# Minibinder swaps against an HNH nuclease domain-containing protein from Actinomycetes

Target sequence: MNVSDLPDSMPEKVAVVGDCWLWQGAIQSRGYGSVTDGRGSSVLAHRRAYEALVGPIPAGLTLDHVAARGCTSKRCVNPAHLEPVTAGENQRRGLRAKTHCVHGHPLSGANLVVRDRGTHKERSCRICRAAASRRYRERVA

Starting binder: QIKPIDLKNPEDFIFFSSIIMLALFGIEMKEFPDLDLSKEEKIQVLEQHPEYPLAKKAIEKLKSQ

Folding the sequences together gives this model.
Amino acid sequence: MNVSDLPDSMPEKVAVVGDCWLWQGAIQSRGYGSVTDGRGSSVLAHRRAYEALVGPIPAGLTLDHVAARGCTSKRCVNPAHLEPVTAGENQRRGLRAKTHCVHGHPLSGANLVVRDRGTHKERSCRICRAAASRRYRERVA
Amino acid sequence: QIKPIDLKNPEDFIFFSSIIMLALFGIEMKEFPDLDLSKEEKIQVLEQHPEYPLAKKAIEKLKSQ
């Protein structure tokens, strides 16, 4: 995946710094990149980039810039640094792992799954992981 | 068998995106950590919406493994 995969004239307005794709165009008041679509409407640059490469983002989701993936700026439009989140869930941005997952399962012992992501370790709940997988499988009689 | 995925549904979109990011970049999303889906199951999910650029690339990478 390269900056050249971005739509329209966006590749010309991006500077690659480390792993970030830093938007060089207009900046809106909260520090996010802004771009004009083909109809003259202003949209968030990182949202436009994500939708073009991943798909249309449904209502109720925002994109989080994930520092744990090496993102250093709100101006980053690299989809690998962005994660779609519901508005209620993005308020839970703790710097330290909790002792229990959001469903109350212990993040310890056999239930704790730890993945090394380079600069940090991600902690997850094995019960929740298995439940999420089952949610998308169809049982066949 | 994998249920039909509706990308207008927020949870389905996050799930679909998580498979793409894991396959292409080794990235786990907070909501969907490394799921116990097989390679074939991941391909089945992505093939429901193959028109999106990174979904196409993820399918190709998974099939090449």

The structures and outcomes below came from a prediction model rather than experiments, so real binding may differ.

## Lys3Arg

This candidate was predicted to bind better than the starting binder and became the reference. Lys3, in the binder's N-terminal loop, had lain against target Arg137 and Glu138 and formed a backbone hydrogen bond with Tyr136. Arginine kept that bond, traded the Arg137 contact for packing on Tyr136, and hydrogen-bonded to the backbone of target Arg135. Its guanidinium group offers more hydrogen-bond donors than lysine's amine, which may explain the gain.

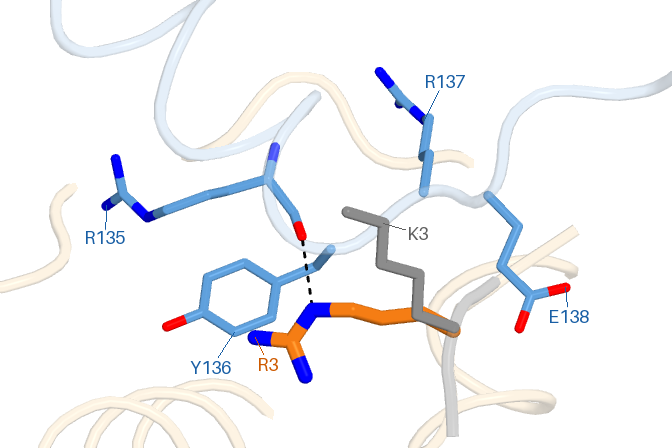
Binder Lys3Arg beside target Arg135, Tyr136, Arg137 and Glu138, with the old side chain gray, the new one orange and target residues blue. The close-ups each come from a single predicted structure, whose polar contacts are dashed; the text follows the consensus of the predictions, so the two can differ.

## Phe13Leu

The modelled interaction got much weaker, and the swap was dropped. In the binder's first helix, Phe13 had covered target Tyr50, Pro84 and the stretch from Gly55 to Pro58. With leucine, the model could not place the binder reliably. Hydrophobicity alone seemed insufficient here, probably because this patch suits a broad, flat ring.

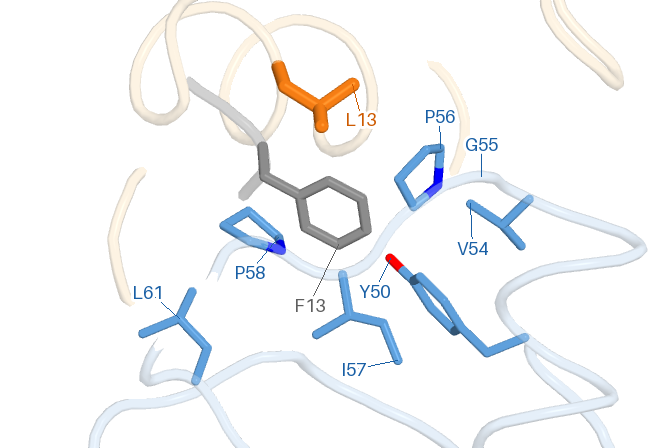
Phe13Leu near target Tyr50, Val54 to Pro58, and Leu61.

## Asp36Pro

Proline here scored far below the reference and was not kept. The binder's loop residue Asp36 had formed a salt bridge with target Arg137 and backbone hydrogen bonds with Ser133 and Arg137. Proline instead rested against Arg129 and Ala132 in a shifted pose, and binder Arg3 lost its bond to Arg135. Removing both the charge and the backbone NH plausibly loosened the loop's hold.

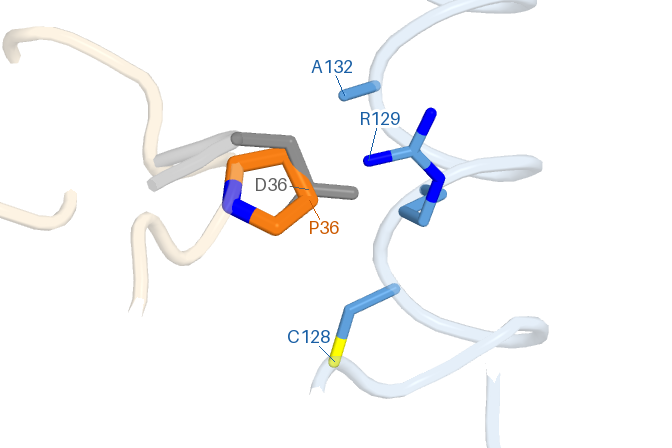
Asp36Pro near target Cys128, Arg129 and Ala132, with the old binder overlaid on the new pose.

## Glu41Asp

Predicted binding was essentially unchanged, so the reference stood. Glu41, in the binder's second helix, had made a salt bridge with target Arg137, whereas the shorter aspartate found no lasting partner. Binder Asp34 also lost its bridge to target Arg115. Apparently neither ion pair was essential in this pose.

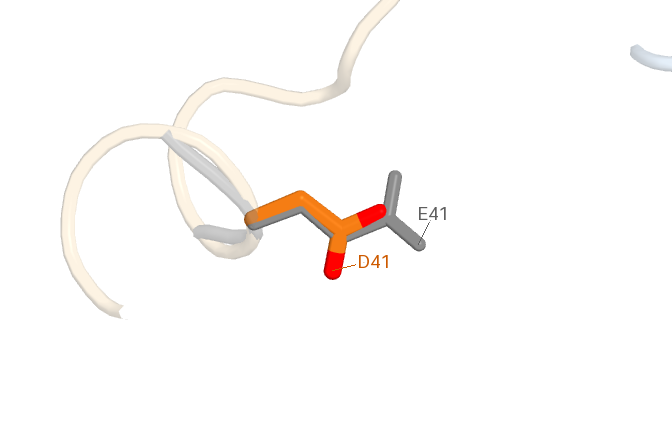
Glu41Asp with the old binder overlaid on the new pose and no target residue near enough to draw.

## Ile14Phe

This swap was predicted to bind much worse and was discarded. Ile14, in the binder's first helix, had fitted against target Leu61 and Pro84, while the phenylalanine candidate had no dependable docking position. The ring may have been too bulky for a spot that suited a compact, branched side chain.

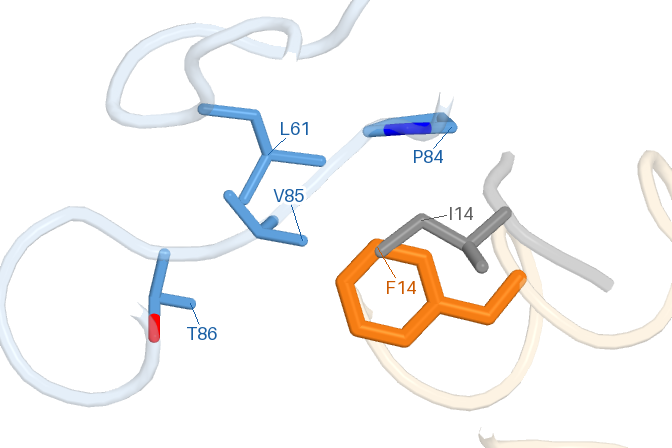
Ile14Phe beside target Leu61, Pro84, Val85 and Thr86.

## Asp12Glu + Glu28Met + Glu41Tyr

Together these scored far below the reference, and none was retained. On the binder, Asp12 in the first helix had only grazed target Tyr136, loop residue Glu28 had formed salt bridges with Arg115 and Arg117, and Glu41 had paired with Arg137. The new binding mode was too uncertain to interpret. Removing acids that faced arginines may have hurt, but no single swap could be blamed.

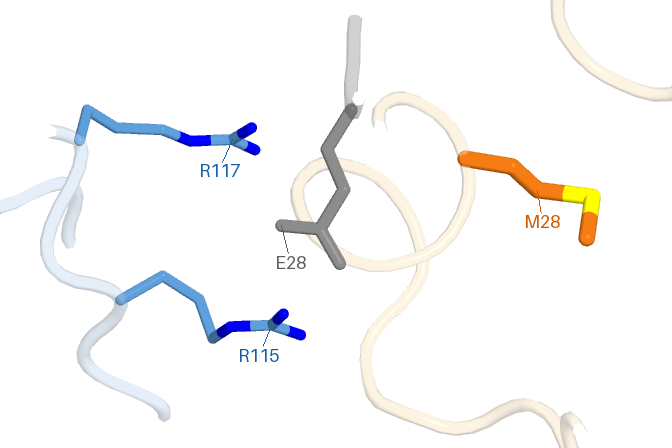
Glu28Met near target Arg115 and Arg117, with the candidate overlaid on the earlier design's pose.

## His49Phe

The modelled interaction got stronger, making this the new reference, with Arg3 and Phe49. Neither histidine nor phenylalanine at this binder loop position touched the target consistently, and binder Asp36 actually lost its hydrogen bond to target Ser133. The contacts did not explain the gain, though a more hydrophobic ring might have helped the binder's own packing.

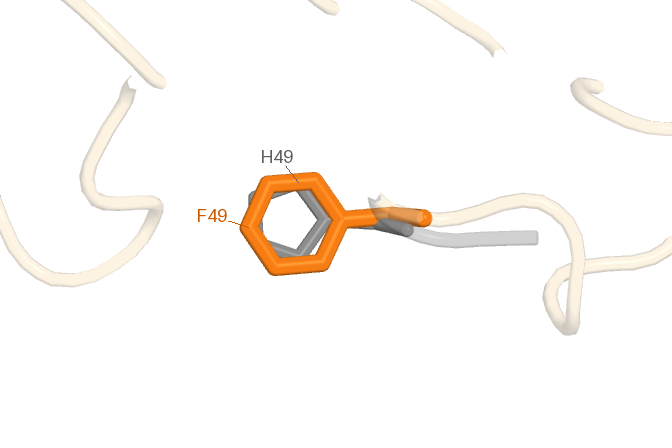
His49Phe, with no target residue close enough to show.

## Leu54Val

Predicted binding became much worse, so leucine stayed. In the binder's third helix, Leu54 had nestled against target Met1 and Leu53 and shared a backbone hydrogen bond with Leu53. Valine touched only target Val54, and neighbouring binder residues Tyr52 and Pro53 lost contacts too. Being shorter and less favourable in helices, valine probably could not hold this segment in place.

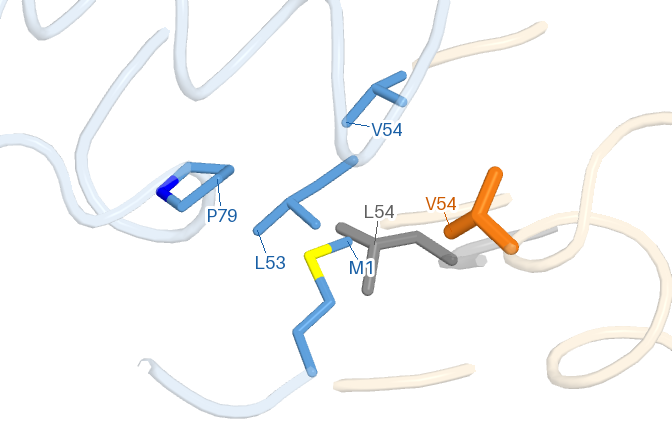
Leu54Val among target Met1, Leu53, Val54 and Pro79.

## Glu11Arg + Gly26Pro + Leu54Ala

This combination scored far below the reference and was set aside. Binder Glu11, in the first helix, had formed a salt bridge with target Arg135, so arginine brought like charges together. Binder loop position 26 made no lasting contact as glycine or proline. Ala54, like valine before it, gave up target Met1 and Leu53 for Val54, and the pose moved. That fitted a need for leucine's reach, although charge repulsion or a stiffer loop could also have contributed.

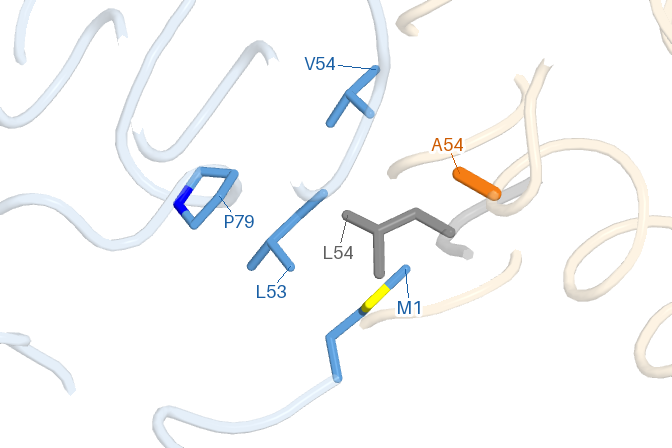
Leu54Ala among target Met1, Leu53, Val54 and Pro79.

## Val45Ile

The candidate scored level with the reference and was not adopted. Position 45, in the binder's second helix, had no stable target contact with either side chain. Elsewhere, binder Asp12 settled against target Tyr136 while Glu11 lost its backbone hydrogen bond to that residue. An extra carbon away from the interface seemed to matter little.

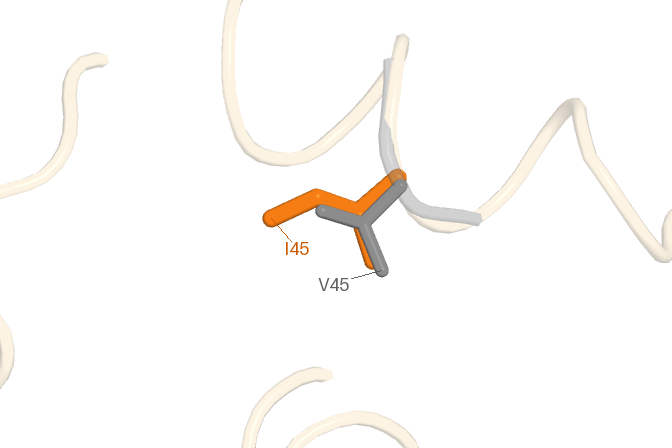
Val45Ile, with no target residue within drawing range.

## Leu37His + Tyr52Phe + Pro53Phe

These swaps were predicted to bind better, and all joined Arg3 and Phe49 in the reference. Binder loop residue 37 went from skimming target Arg137 to skimming Val102 and Arg135. Phe52, also in a loop, kept tyrosine's contacts with target Val54, Gly55 and Pro56. At the start of the binder's third helix, Phe53 retained proline's contact with target Leu53 and also reached Asp5.

The pose shifted as well: binder Arg3 left target Arg135 and Tyr136, and Ile2 came to lie against Val102 and His103. The larger surface of Phe53 may have helped, but its effect could not be separated from the other swaps or the repositioning.

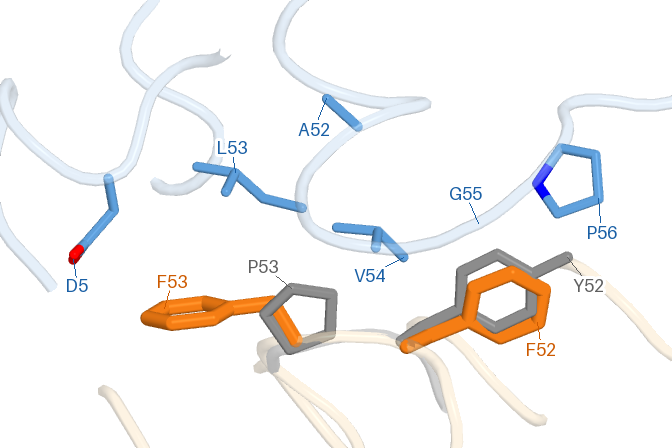
Tyr52Phe and Pro53Phe near target Asp5 and Ala52 to Pro56, with the old binder overlaid on the new pose.

## Phe32Leu

The modelled interaction held about steady, and the reference was retained. In the shifted pose, binder loop residue Phe32 had only brushed target Glu122, and leucine made no persistent contact. The ring seemed to contribute little. Some polar links disappeared too, including binder Glu11's salt bridge to target Arg123, without a clear cost.

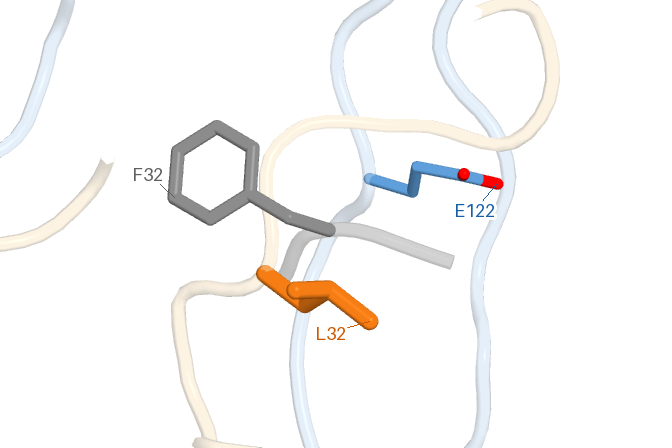
Phe32Leu near target Glu122.

## Glu31Val

Valine scored about the same as the reference and was not carried forward. Binder loop residue Glu31 had leaned on target His120, which valine scarcely reached. Glutamate had formed no salt bridge there, which may be why its charge was dispensable.

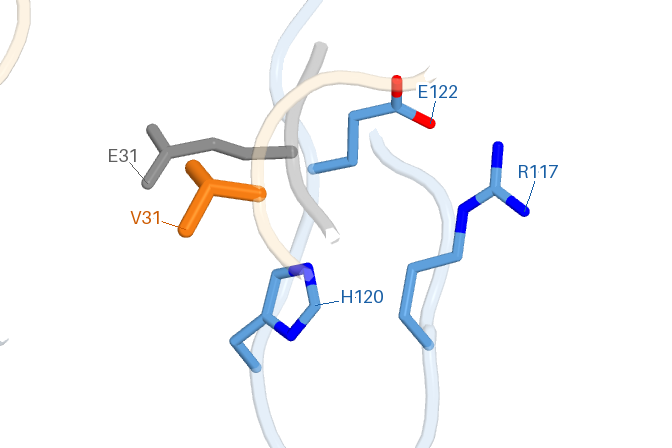
Glu31Val near target Arg117, His120 and Glu122.

## Glu11Trp + Phe13Asp + Ser38Trp

The modelled interaction got far weaker, with no trustworthy pose, and the set was dropped. Binder Glu11 had hydrogen-bonded to the backbone of target Lys98 and paired with Arg123, while loop residue Ser38 had hardly touched Arg135. Phe13 had spanned target Tyr50, Gly55 to Pro58, Leu61 and Pro84. A charge on that largely nonpolar patch was a likely problem, given that even leucine had fared badly, but the bulky tryptophans could have shared the blame.

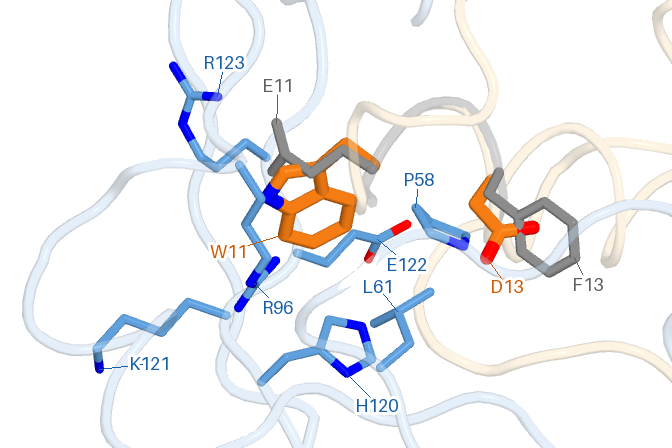
Phe13Asp and Glu11Trp near target Pro58, Leu61, Arg96 and His120 to Arg123, with the candidate overlaid on the earlier design's pose.

## Leu35Phe

Predicted binding barely moved, leaving the reference in place. At this binder loop position, phenylalanine turned leucine's glancing contact with target Ala132 into fuller packing. Meanwhile, binder Ser17 lost its hydrogen bond to target Tyr50, and Glu41 its salt bridge to Arg135. Those losses may have offset any gain.

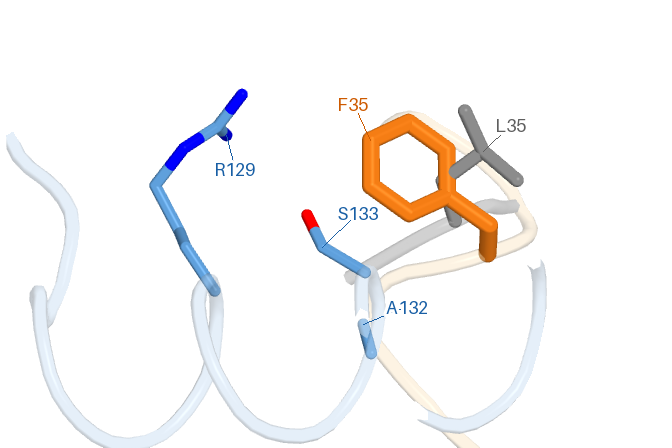
Leu35Phe near target Arg129, Ala132 and Ser133.

## Pro10Ile + Phe25Tyr + Glu41Tyr

This candidate scored far below the reference and was not kept. In the binder's first helix, Pro10 had touched target Leu61, and Phe25 had sat against Met1 and Ala80. Binder Glu41 had hydrogen-bonded to target His103 and paired with Arg135. No convincing pose remained, so the cause was unclear. An altered helix start, a hydroxyl on a nonpolar patch and the loss of an acid were all plausible.

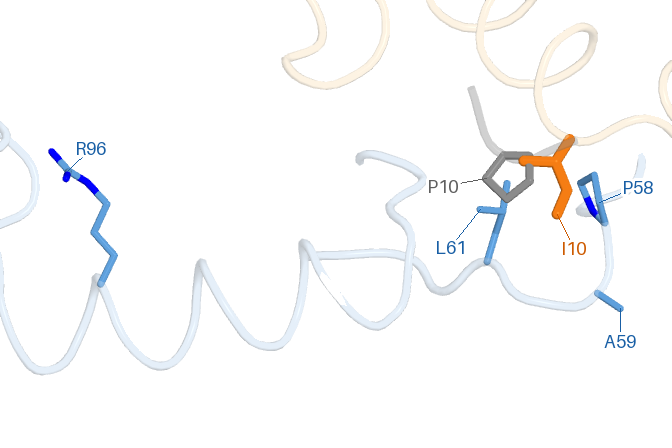
Pro10Ile near target Pro58, Ala59, Leu61 and Arg96.

## What the predictions favor for this target

The best design carried Lys3Arg + Leu37His + His49Phe + Tyr52Phe + Pro53Phe. It was predicted to bind far better than the start, with a confidently modelled interface.

Final binder: QIRPIDLKNPEDFIFFSSIIMLALFGIEMKEFPDLDHSKEEKIQVLEQFPEFFLAKKAIEKLKSQ

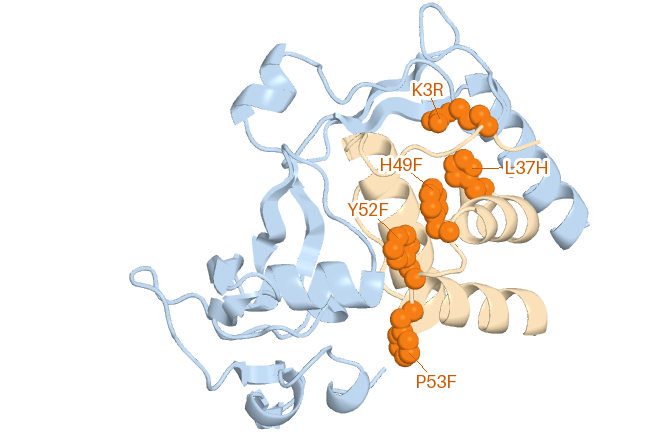
The final complex, with the target pale blue, the binder pale orange and side chains that differ from the start as orange spheres.

Above all, the predictions favored closely fitted hydrophobic side chains. The binder's position 13 preferred an aromatic ring over target Tyr50, Gly55 to Pro58 and Pro84. Position 14 preferred compact isoleucine against Leu61 and Pro84, and position 54 preferred leucine reaching Met1 and Leu53. Binder Met21, Phe25, Phe52 and Phe53 extended this surface, though none was tested alone. Phe49 helped without a clear target contact.

Around that core, the predictions favored arginine at binder position 3, which ended up hydrogen-bonding to the target backbone from His100 to Val102. Binder Glu11, Asp36 and Glu41 finished paired with target Arg123, Arg129 and Arg135, respectively. These partners had changed with the pose, and position 41 had earlier tolerated losing its bridge, so individual ion pairs looked less critical than the core.

Binder positions 31, 32, 35 and 45 accepted the swaps tried without benefit. The changes to avoid were shrinking Phe13 or Leu54, enlarging Ile14, and putting proline at 36. Every candidate that replaced an arginine-facing acid with a non-acidic residue also scored far worse, although most carried other swaps too.